# Fitting a minibinder to the helical face of a VapC toxin

This site sets aliphatic side chains beside hydroxyl groups, glutamates and a histidine. A binder has to cover nonpolar surface while compensating any polar groups it cuts off from water. The target is a VapC family toxin from a type II toxin-antitoxin system of Micrococcaceae, and the binder is a helical protein of 88 residues. Every complex here is a computed model, and every outcome is a prediction drawn from it, not a measurement.

Target sequence: MIIYVDTSAALKLVVEETESTAVAEYLSTAAHEANHLVASMLLHTELHCAGKRRDLPAQLINTVLAGINLVDLARSDLLYAPAMPGKLHSADAIHLATAIRLQTDVLVAYDVELVTAATDARLKALSPGGPR

Starting binder: DERRFRREMLEIFRLVSPSLDEEDLEELFRRLERLAENNPSAEALAKAMVEFFKRRFKVELTATQEFVLFVAAARYLEWRERRRRRRR

Each round makes substitutions in the reference, the best binder so far, and is compared with it.

## Round 1: Ser41→Thr, Glu43→His, Ala63→Tyr, Gln65→Arg

Binder Ser41 grazes target His32, to which binder Glu43 hydrogen-bonds. Binder Ala63 rests on target Ser20 and Thr21 and makes a backbone hydrogen bond to Glu16, which binder Gln65 only brushes.

The predicted effect is strongly negative, and the starting design remains the reference. No reliable binding pose emerges. Tyrosine may crowd the alanine's site, though any of the substitutions could contribute.

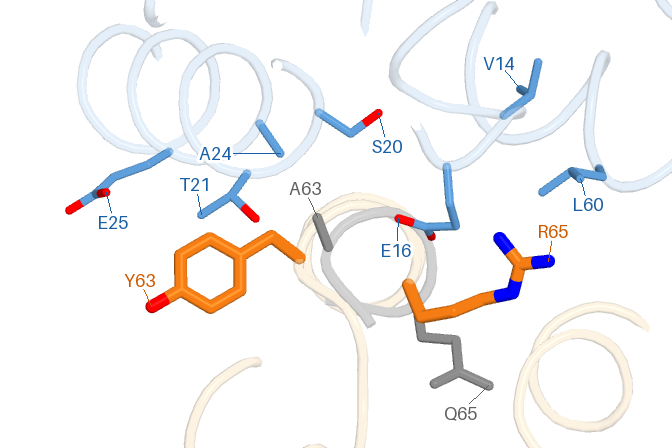
Ala63→Tyr and Gln65→Arg near target Glu16, Ser20 and Thr21, with old side chains gray, new ones orange and target residues blue. Only one of the repeated predictions is pictured each time, with dashes for its possible hydrogen bonds; the text follows the consensus of the predictions, so the two can differ.

## Round 2: Ile12→Leu, Glu43→Asn, Phe67→Tyr

Binder Ile12 hardly reaches target Gln59 and Thr63, and binder Glu43 bonds to target His32. Binder Phe67, on helix 4, sits against target Leu13, Ala24 and Val64.

The variant ranks worse. Leu12 meets target Thr63, but Asn43 lacks the hydrogen bond and Tyr67 loses target Val64. The added hydroxyl may be poorly suited to these nonpolar neighbors.

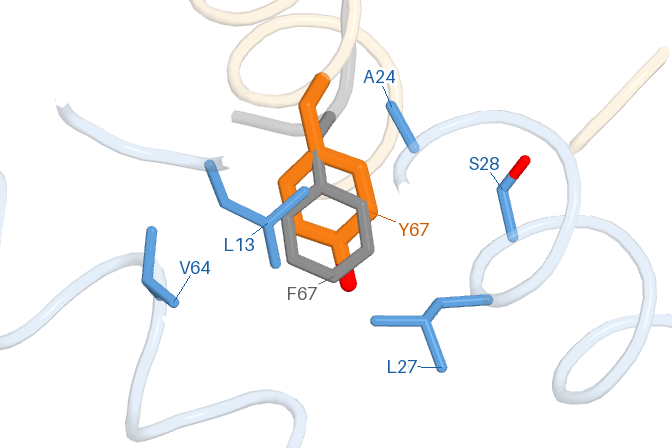
Phe67→Tyr beside target Leu13, Ala24 and Val64.

## Round 3: Glu43→Asn, Ala63→Asn, Phe67→Pro

Binder Glu43 and Ala63 hydrogen-bond to target His32 and Glu16, respectively, while binder Phe67 covers the nonpolar patch around target Leu13.

A large predicted loss follows, and the binder cannot be placed with confidence. Proline is a plausible cause, since it removes both the aromatic ring and a backbone NH within a helix.

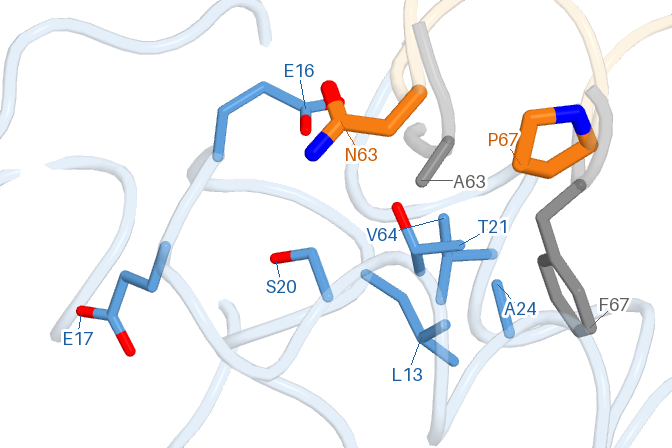
Phe67→Pro and Ala63→Asn, laid onto the reference pose, near target Leu13, Glu16 and Val64.

## Round 4: Phe70→His

Binder Phe70, a turn along helix 4 from Phe67, lies against target Ser28 and Ala31.

Predicted affinity increases, and this design becomes the reference. His70 keeps target Ser28 and lets go of Ala31. No new bond explains the gain, but a smaller, polar ring may be more comfortable beside the serine hydroxyl.

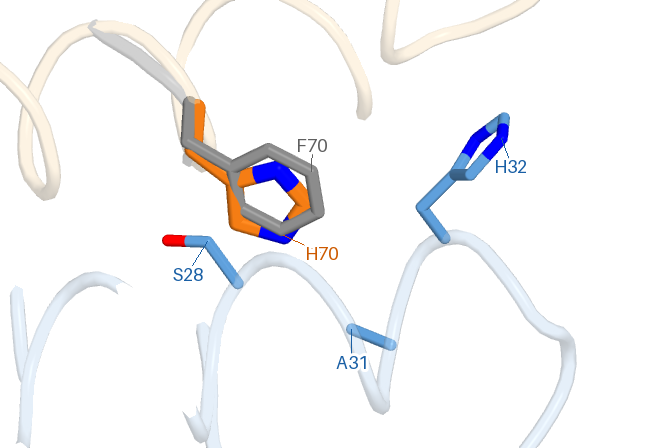
Phe70→His with target Ser28, Ala31 and His32.

## Round 5: Glu11→Phe, Ile12→Phe, Thr64→Ile

On binder helix 1, Glu11 skims target Gln59 and Ile12 contacts target Thr63. Binder Thr64 touches target Leu13 and Val14 and hydrogen-bonds to Glu16 and the Leu13 backbone.

The combination is computed to be highly unfavorable and yields no dependable pose. Isoleucine cannot supply threonine's hydroxyl bonds, which may matter, although the new rings could also interfere.

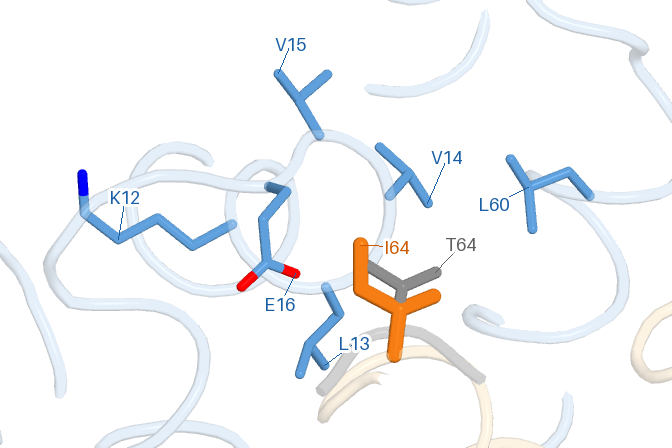
Thr64→Ile near target Leu13, Val14 and Glu16.

## Round 6: Glu11→Asp, Phe67→Met

Binder Glu11 has only glancing contact with target Gln59, whereas binder Phe67 engages target Leu13, Ala24 and Val64.

This pair ranks far worse, with its placement uncertain. A flexible thioether may be a poor replacement for a flat, rigid ring, though the aspartate's share is unknown.

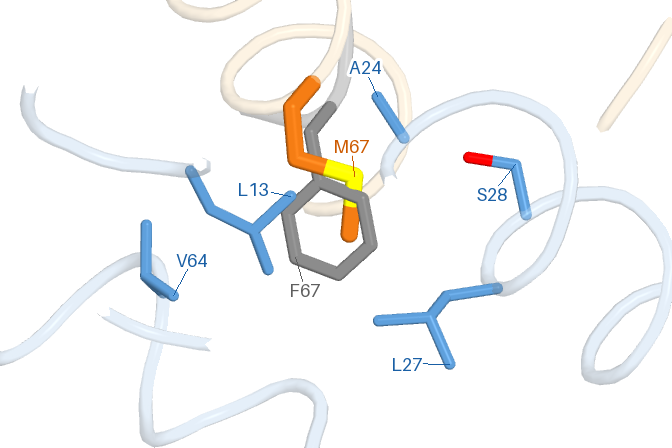
Phe67→Met among target Leu13, Ala24 and Val64.

## Round 7: Val68→Gly

Binder Val68 projects from helix 4 onto target Thr63.

Predicted affinity decreases sharply, and no convincing complex forms in the model. Glycine removes the contacting side chain and tends to loosen helices, so lost packing, lost rigidity or both may be responsible.

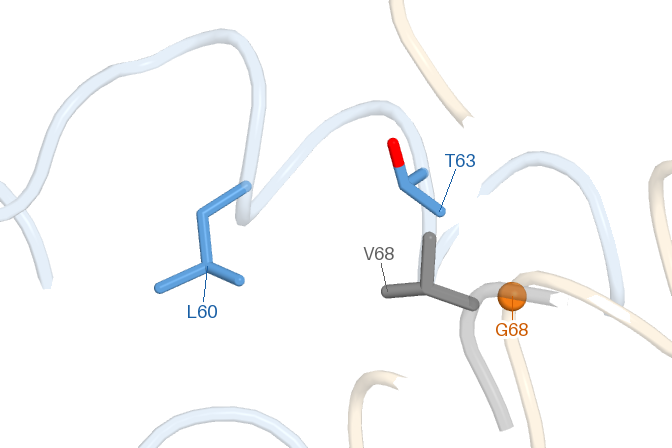
Val68→Gly opposite target Leu60 and Thr63.

## Round 8: Ala42→Ser, Ala63→Gly

Binder Ala42, on helix 3, has no lasting target contact. Binder Ala63 begins helix 4, touching target Ser20 and Thr21 and bonding through its backbone to Glu16.

The predicted effect is positive, and both substitutions carry forward. Gly63 keeps only the backbone bond, and Ser42 has no steady partner. Binder Thr64 now leans on target Glu16 but loses its bond to Leu13. Glycine might let the helix end settle more easily, but the contacts offer no clear explanation.

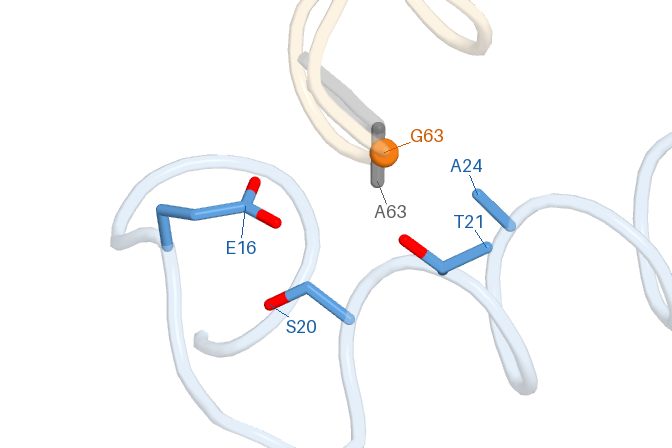
Ala63→Gly beside target Glu16, Ser20 and Thr21.

## Round 9: Glu43→Leu, Ala46→Trp, Ala73→Thr, Arg86→Ala

Of these binder residues, only Glu43 consistently engages the target, touching and hydrogen-bonding to its His32.

The result is a predicted gain, and the whole set enters the reference. Leu43 covers target Thr29 and His32, Trp46 spans target Glu25, Ser28 and His32, and Thr73 also reaches that histidine. Binder Ser42 now hydrogen-bonds to it, while Ala86 stays out of contact. Broader burial of this target helix probably outweighs some packing lost at binder Thr64.

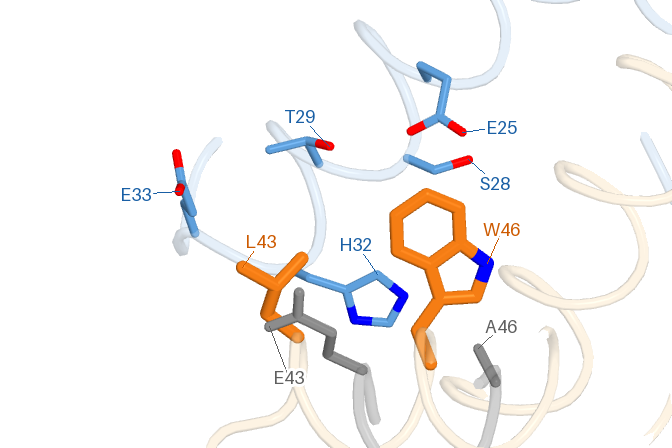
Glu43→Leu and Ala46→Trp along target Glu25, Ser28, Thr29 and His32.

## Round 10: Trp46→Ser, Phe67→Met, His70→Ser

Binder Trp46 and His70 both contact target Ser28 and His32, with His70 now hydrogen-bonded to the latter. Binder Phe67 now nestles among target Leu13, Leu37, Val64 and Gly67.

The variant ranks much worse. Both serines bond to target His32 but leave Ser28, and Met67 reaches only target Leu13 and Ala24. Small polar groups apparently cannot make up for the lost ring surfaces.

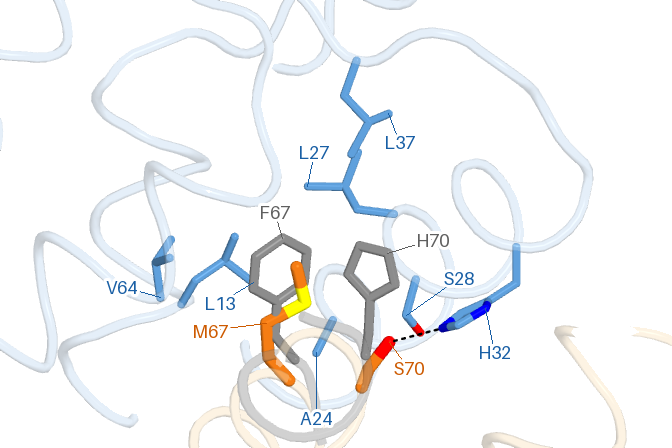
Phe67→Met and His70→Ser with target Leu13, Ser28, His32 and Leu37.

## Round 11: Phe67→Leu

Binder Phe67 occupies the pocket formed by target Leu13, Leu37, Val64 and Gly67.

This substitution alone brings a large predicted loss and leaves no trustworthy pose. Leucine is also hydrophobic, so the pocket probably depends on the ring's reach and flat shape as well.

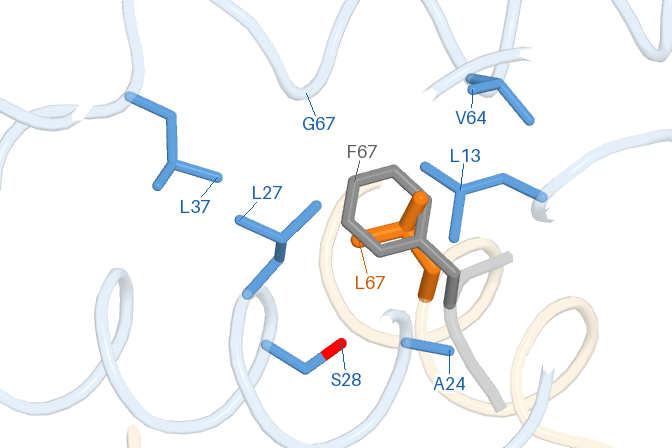
Phe67→Leu amid target Leu13, Leu37, Val64 and Gly67.

## Round 12: Leu15→Gln, Leu43→His, Trp46→Gln, Phe67→Tyr

Binder Leu15 contacts target Gln59, Leu60 and Thr63. Binder Leu43 and Trp46 flank target His32, and binder Phe67 fills the pocket.

These changes are computed to be unfavorable. Gln15 and Gln46 bond to target Thr63 and His32, respectively, but every substituted position loses packing partners, including target Leu37 and Gly67 for the tyrosine. The new bonds seem not to repay the lost nonpolar contact.

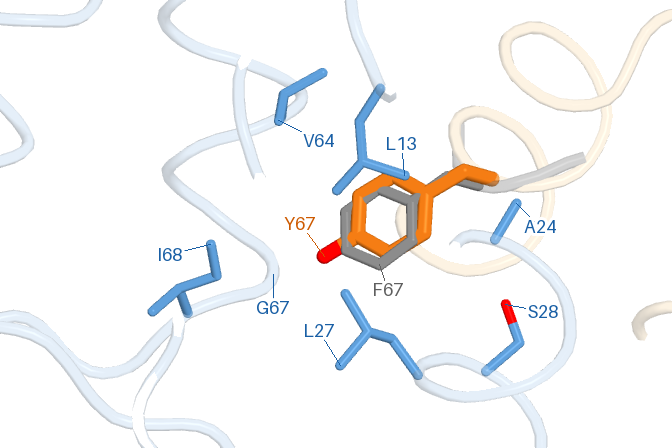
Phe67→Tyr near target Leu13, Ala24, Val64 and Gly67.

## Round 13: His70→Tyr

Binder His70 rests against target Ser28 and His32 and hydrogen-bonds to the latter.

The predicted effect is negative. Tyr70 additionally touches target Ala31 and Gly67 but forms no bond to His32. Together with round 4, this suggests that a compact polar ring serves better here than a larger one.

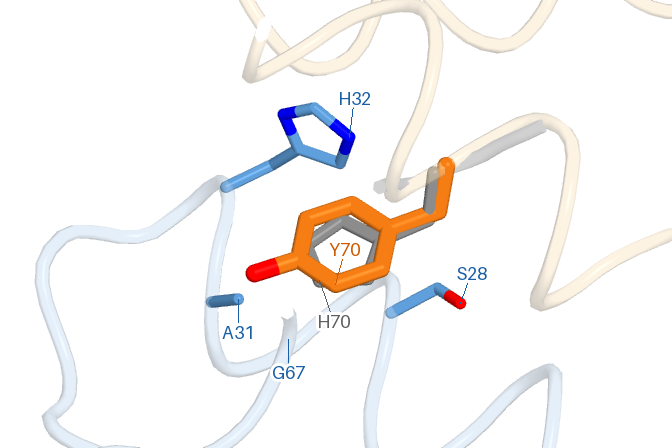
His70→Tyr beside target Ser28, Ala31, His32 and Gly67.

## Round 14: Glu11→Trp, Ser42→Thr, His70→Val

The backbone of binder Glu11 bonds to target Gln59, while binder Ser42 and His70 each bond to target His32.

Predicted affinity decreases greatly. Trp11 keeps the backbone bond and adds packing, but Thr42 and Val70 touch target His32 without bonding to it, and binder Thr73 loses it altogether. Stripping that histidine of polar partners is a likely cost.

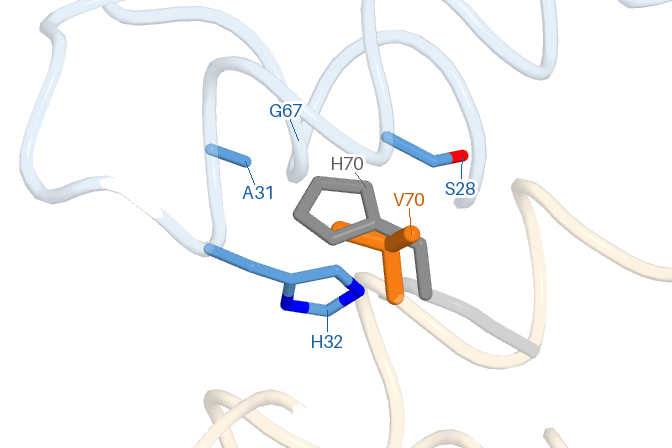
His70→Val facing target Ser28 and His32.

## Round 15: Gly63→Asn, Phe67→Val, His70→Glu, Val71→Thr

Along binder helix 4, Gly63 bonds to target Glu16, Phe67 fills the pocket, His70 bonds to target His32, and Val71 touches target Thr63.

The design ranks worse. New hydrogen bonds join Asn63 to target Glu16 and Thr21, Glu70 to target Ser28, and Thr71 to the target Thr63 backbone. Val67, however, misses target Leu37 and Gly67. Bonds that largely replace those to water may not offset an underfilled pocket.

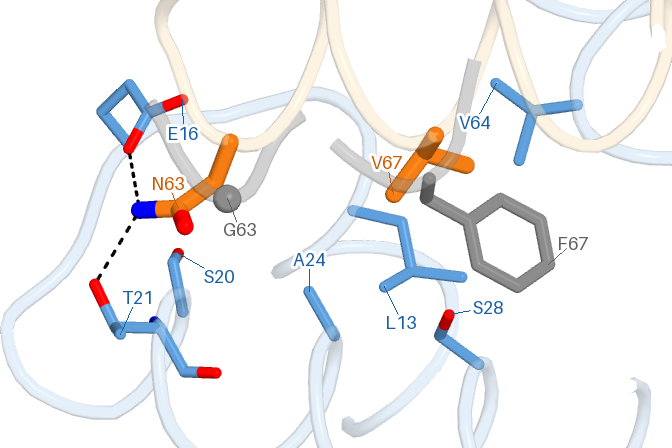
Phe67→Val and Gly63→Asn with target Leu13, Glu16, Thr21 and Val64.

## Round 16: Lys54→Glu, Glu66→Leu, Arg88→Gln

Binder Glu66 lies close to target Glu25, while binder Lys54 and Arg88 have no persistent target partners.

The set is computed to be favorable and becomes the reference. Leu66 lies against target Glu25, and the other substituted positions remain unengaged. Binder Leu43 also reaches target Glu33, and binder His70 bonds to the target Gly67 backbone. Relief of repulsion between the carboxylates is the simplest inference, although Leu66 is not tested alone.

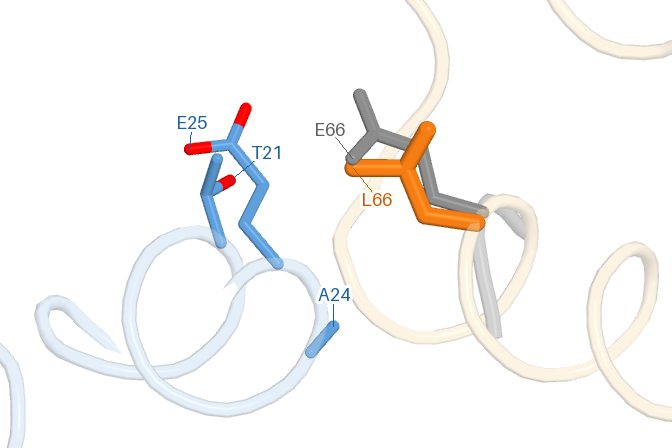
Glu66→Leu near target Thr21, Ala24 and Glu25.

## Round 17: Thr62→Glu, Val71→His, Thr73→Leu, Arg75→Leu

Binder Thr62, in the loop before helix 4, contacts target Glu16. Binder Val71 and Thr73 meet target Thr63 and His32, respectively, and binder Arg75 grazes target Ala66.

The predicted loss is large. His71 broadens its contacts, Leu73 keeps its partner and Leu75 has none, but Glu62 puts a negative charge beside target Glu16. That repulsion may contribute, as may the lost bond from binder Thr64 to target Leu13.

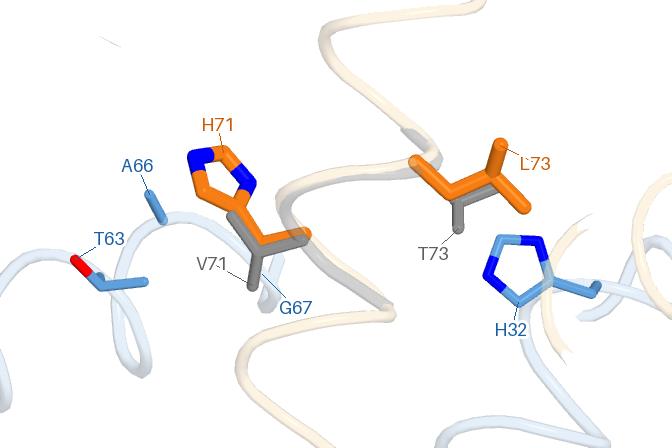
Val71→His and Thr73→Leu with target His32, Thr63, Ala66 and Gly67.

## Round 18: Trp46→Ala, Gly63→Lys, Phe67→Tyr

Binder Trp46 covers target Ser28 and His32, and binder Gly63 bonds to target Glu16. The pocket around binder Phe67 now includes target Leu27.

The variant ranks far worse. Ala46 retains only target His32, Lys63 adds target Ser20 and Thr21, and Tyr67 trades target Leu27, Leu37 and Gly67 for Ala24 and Ser28. A displaced ring and the missing indole probably both reduce burial.

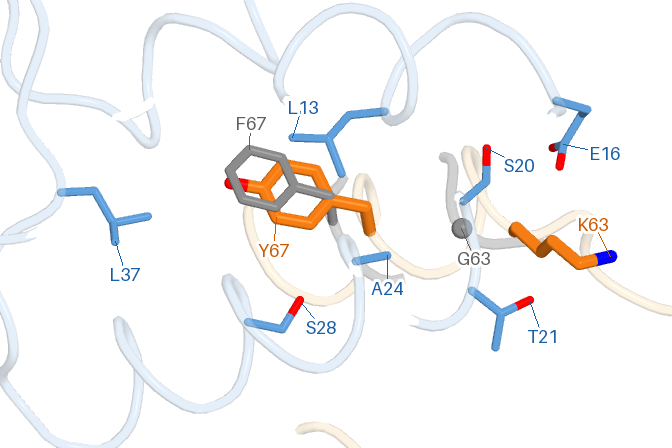
Phe67→Tyr and Gly63→Lys near target Leu13, Glu16, Ala24 and Leu37.

## What the predictions favor

The best design comes from round 16. It ranks far better than the start, and its interface is modeled with confidence.

Final binder: DERRFRREMLEIFRLVSPSLDEEDLEELFRRLERLAENNPSSLALWKAMVEFFERRFKVELTGTQLFVLHVATARYLEWRERRRRARQ

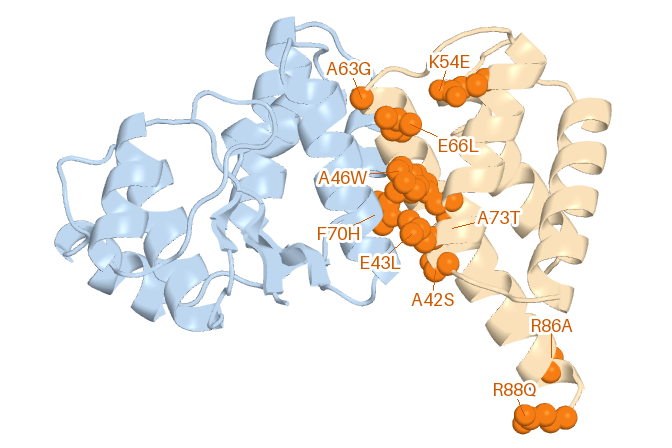
The final complex, with the target pale blue, the binder pale orange and side chains that differ from the start as orange spheres.

The predictions favor an interface carried by binder helix 4, with Phe67 seated among target Leu13, Leu27, Leu37, Val64 and Gly67. Nonpolar binder Leu15, Val68 and Val71 cover target Thr63. Binder Gly63 offers its backbone to target Glu16, and binder Thr64 its hydroxyl to the target Leu13 backbone.

Around target His32, the favored arrangement combines compact hydrogen-bonding partners, binder Ser42 and His70, with packing from binder Leu43, Trp46 and Thr73. Uncharged binder residues at 62 and 66 suit the neighboring target glutamates. Only positions 67, 68 and 70 are tested singly, so the other preferences are less certain.

The predictions argue against replacing Phe67, putting glycine at 68 or enlarging the ring at 70. More tentatively, they disfavor bulk at 63, carboxylates facing target Glu16 or Glu25, and hydrogen bonds gained at the expense of nonpolar packing.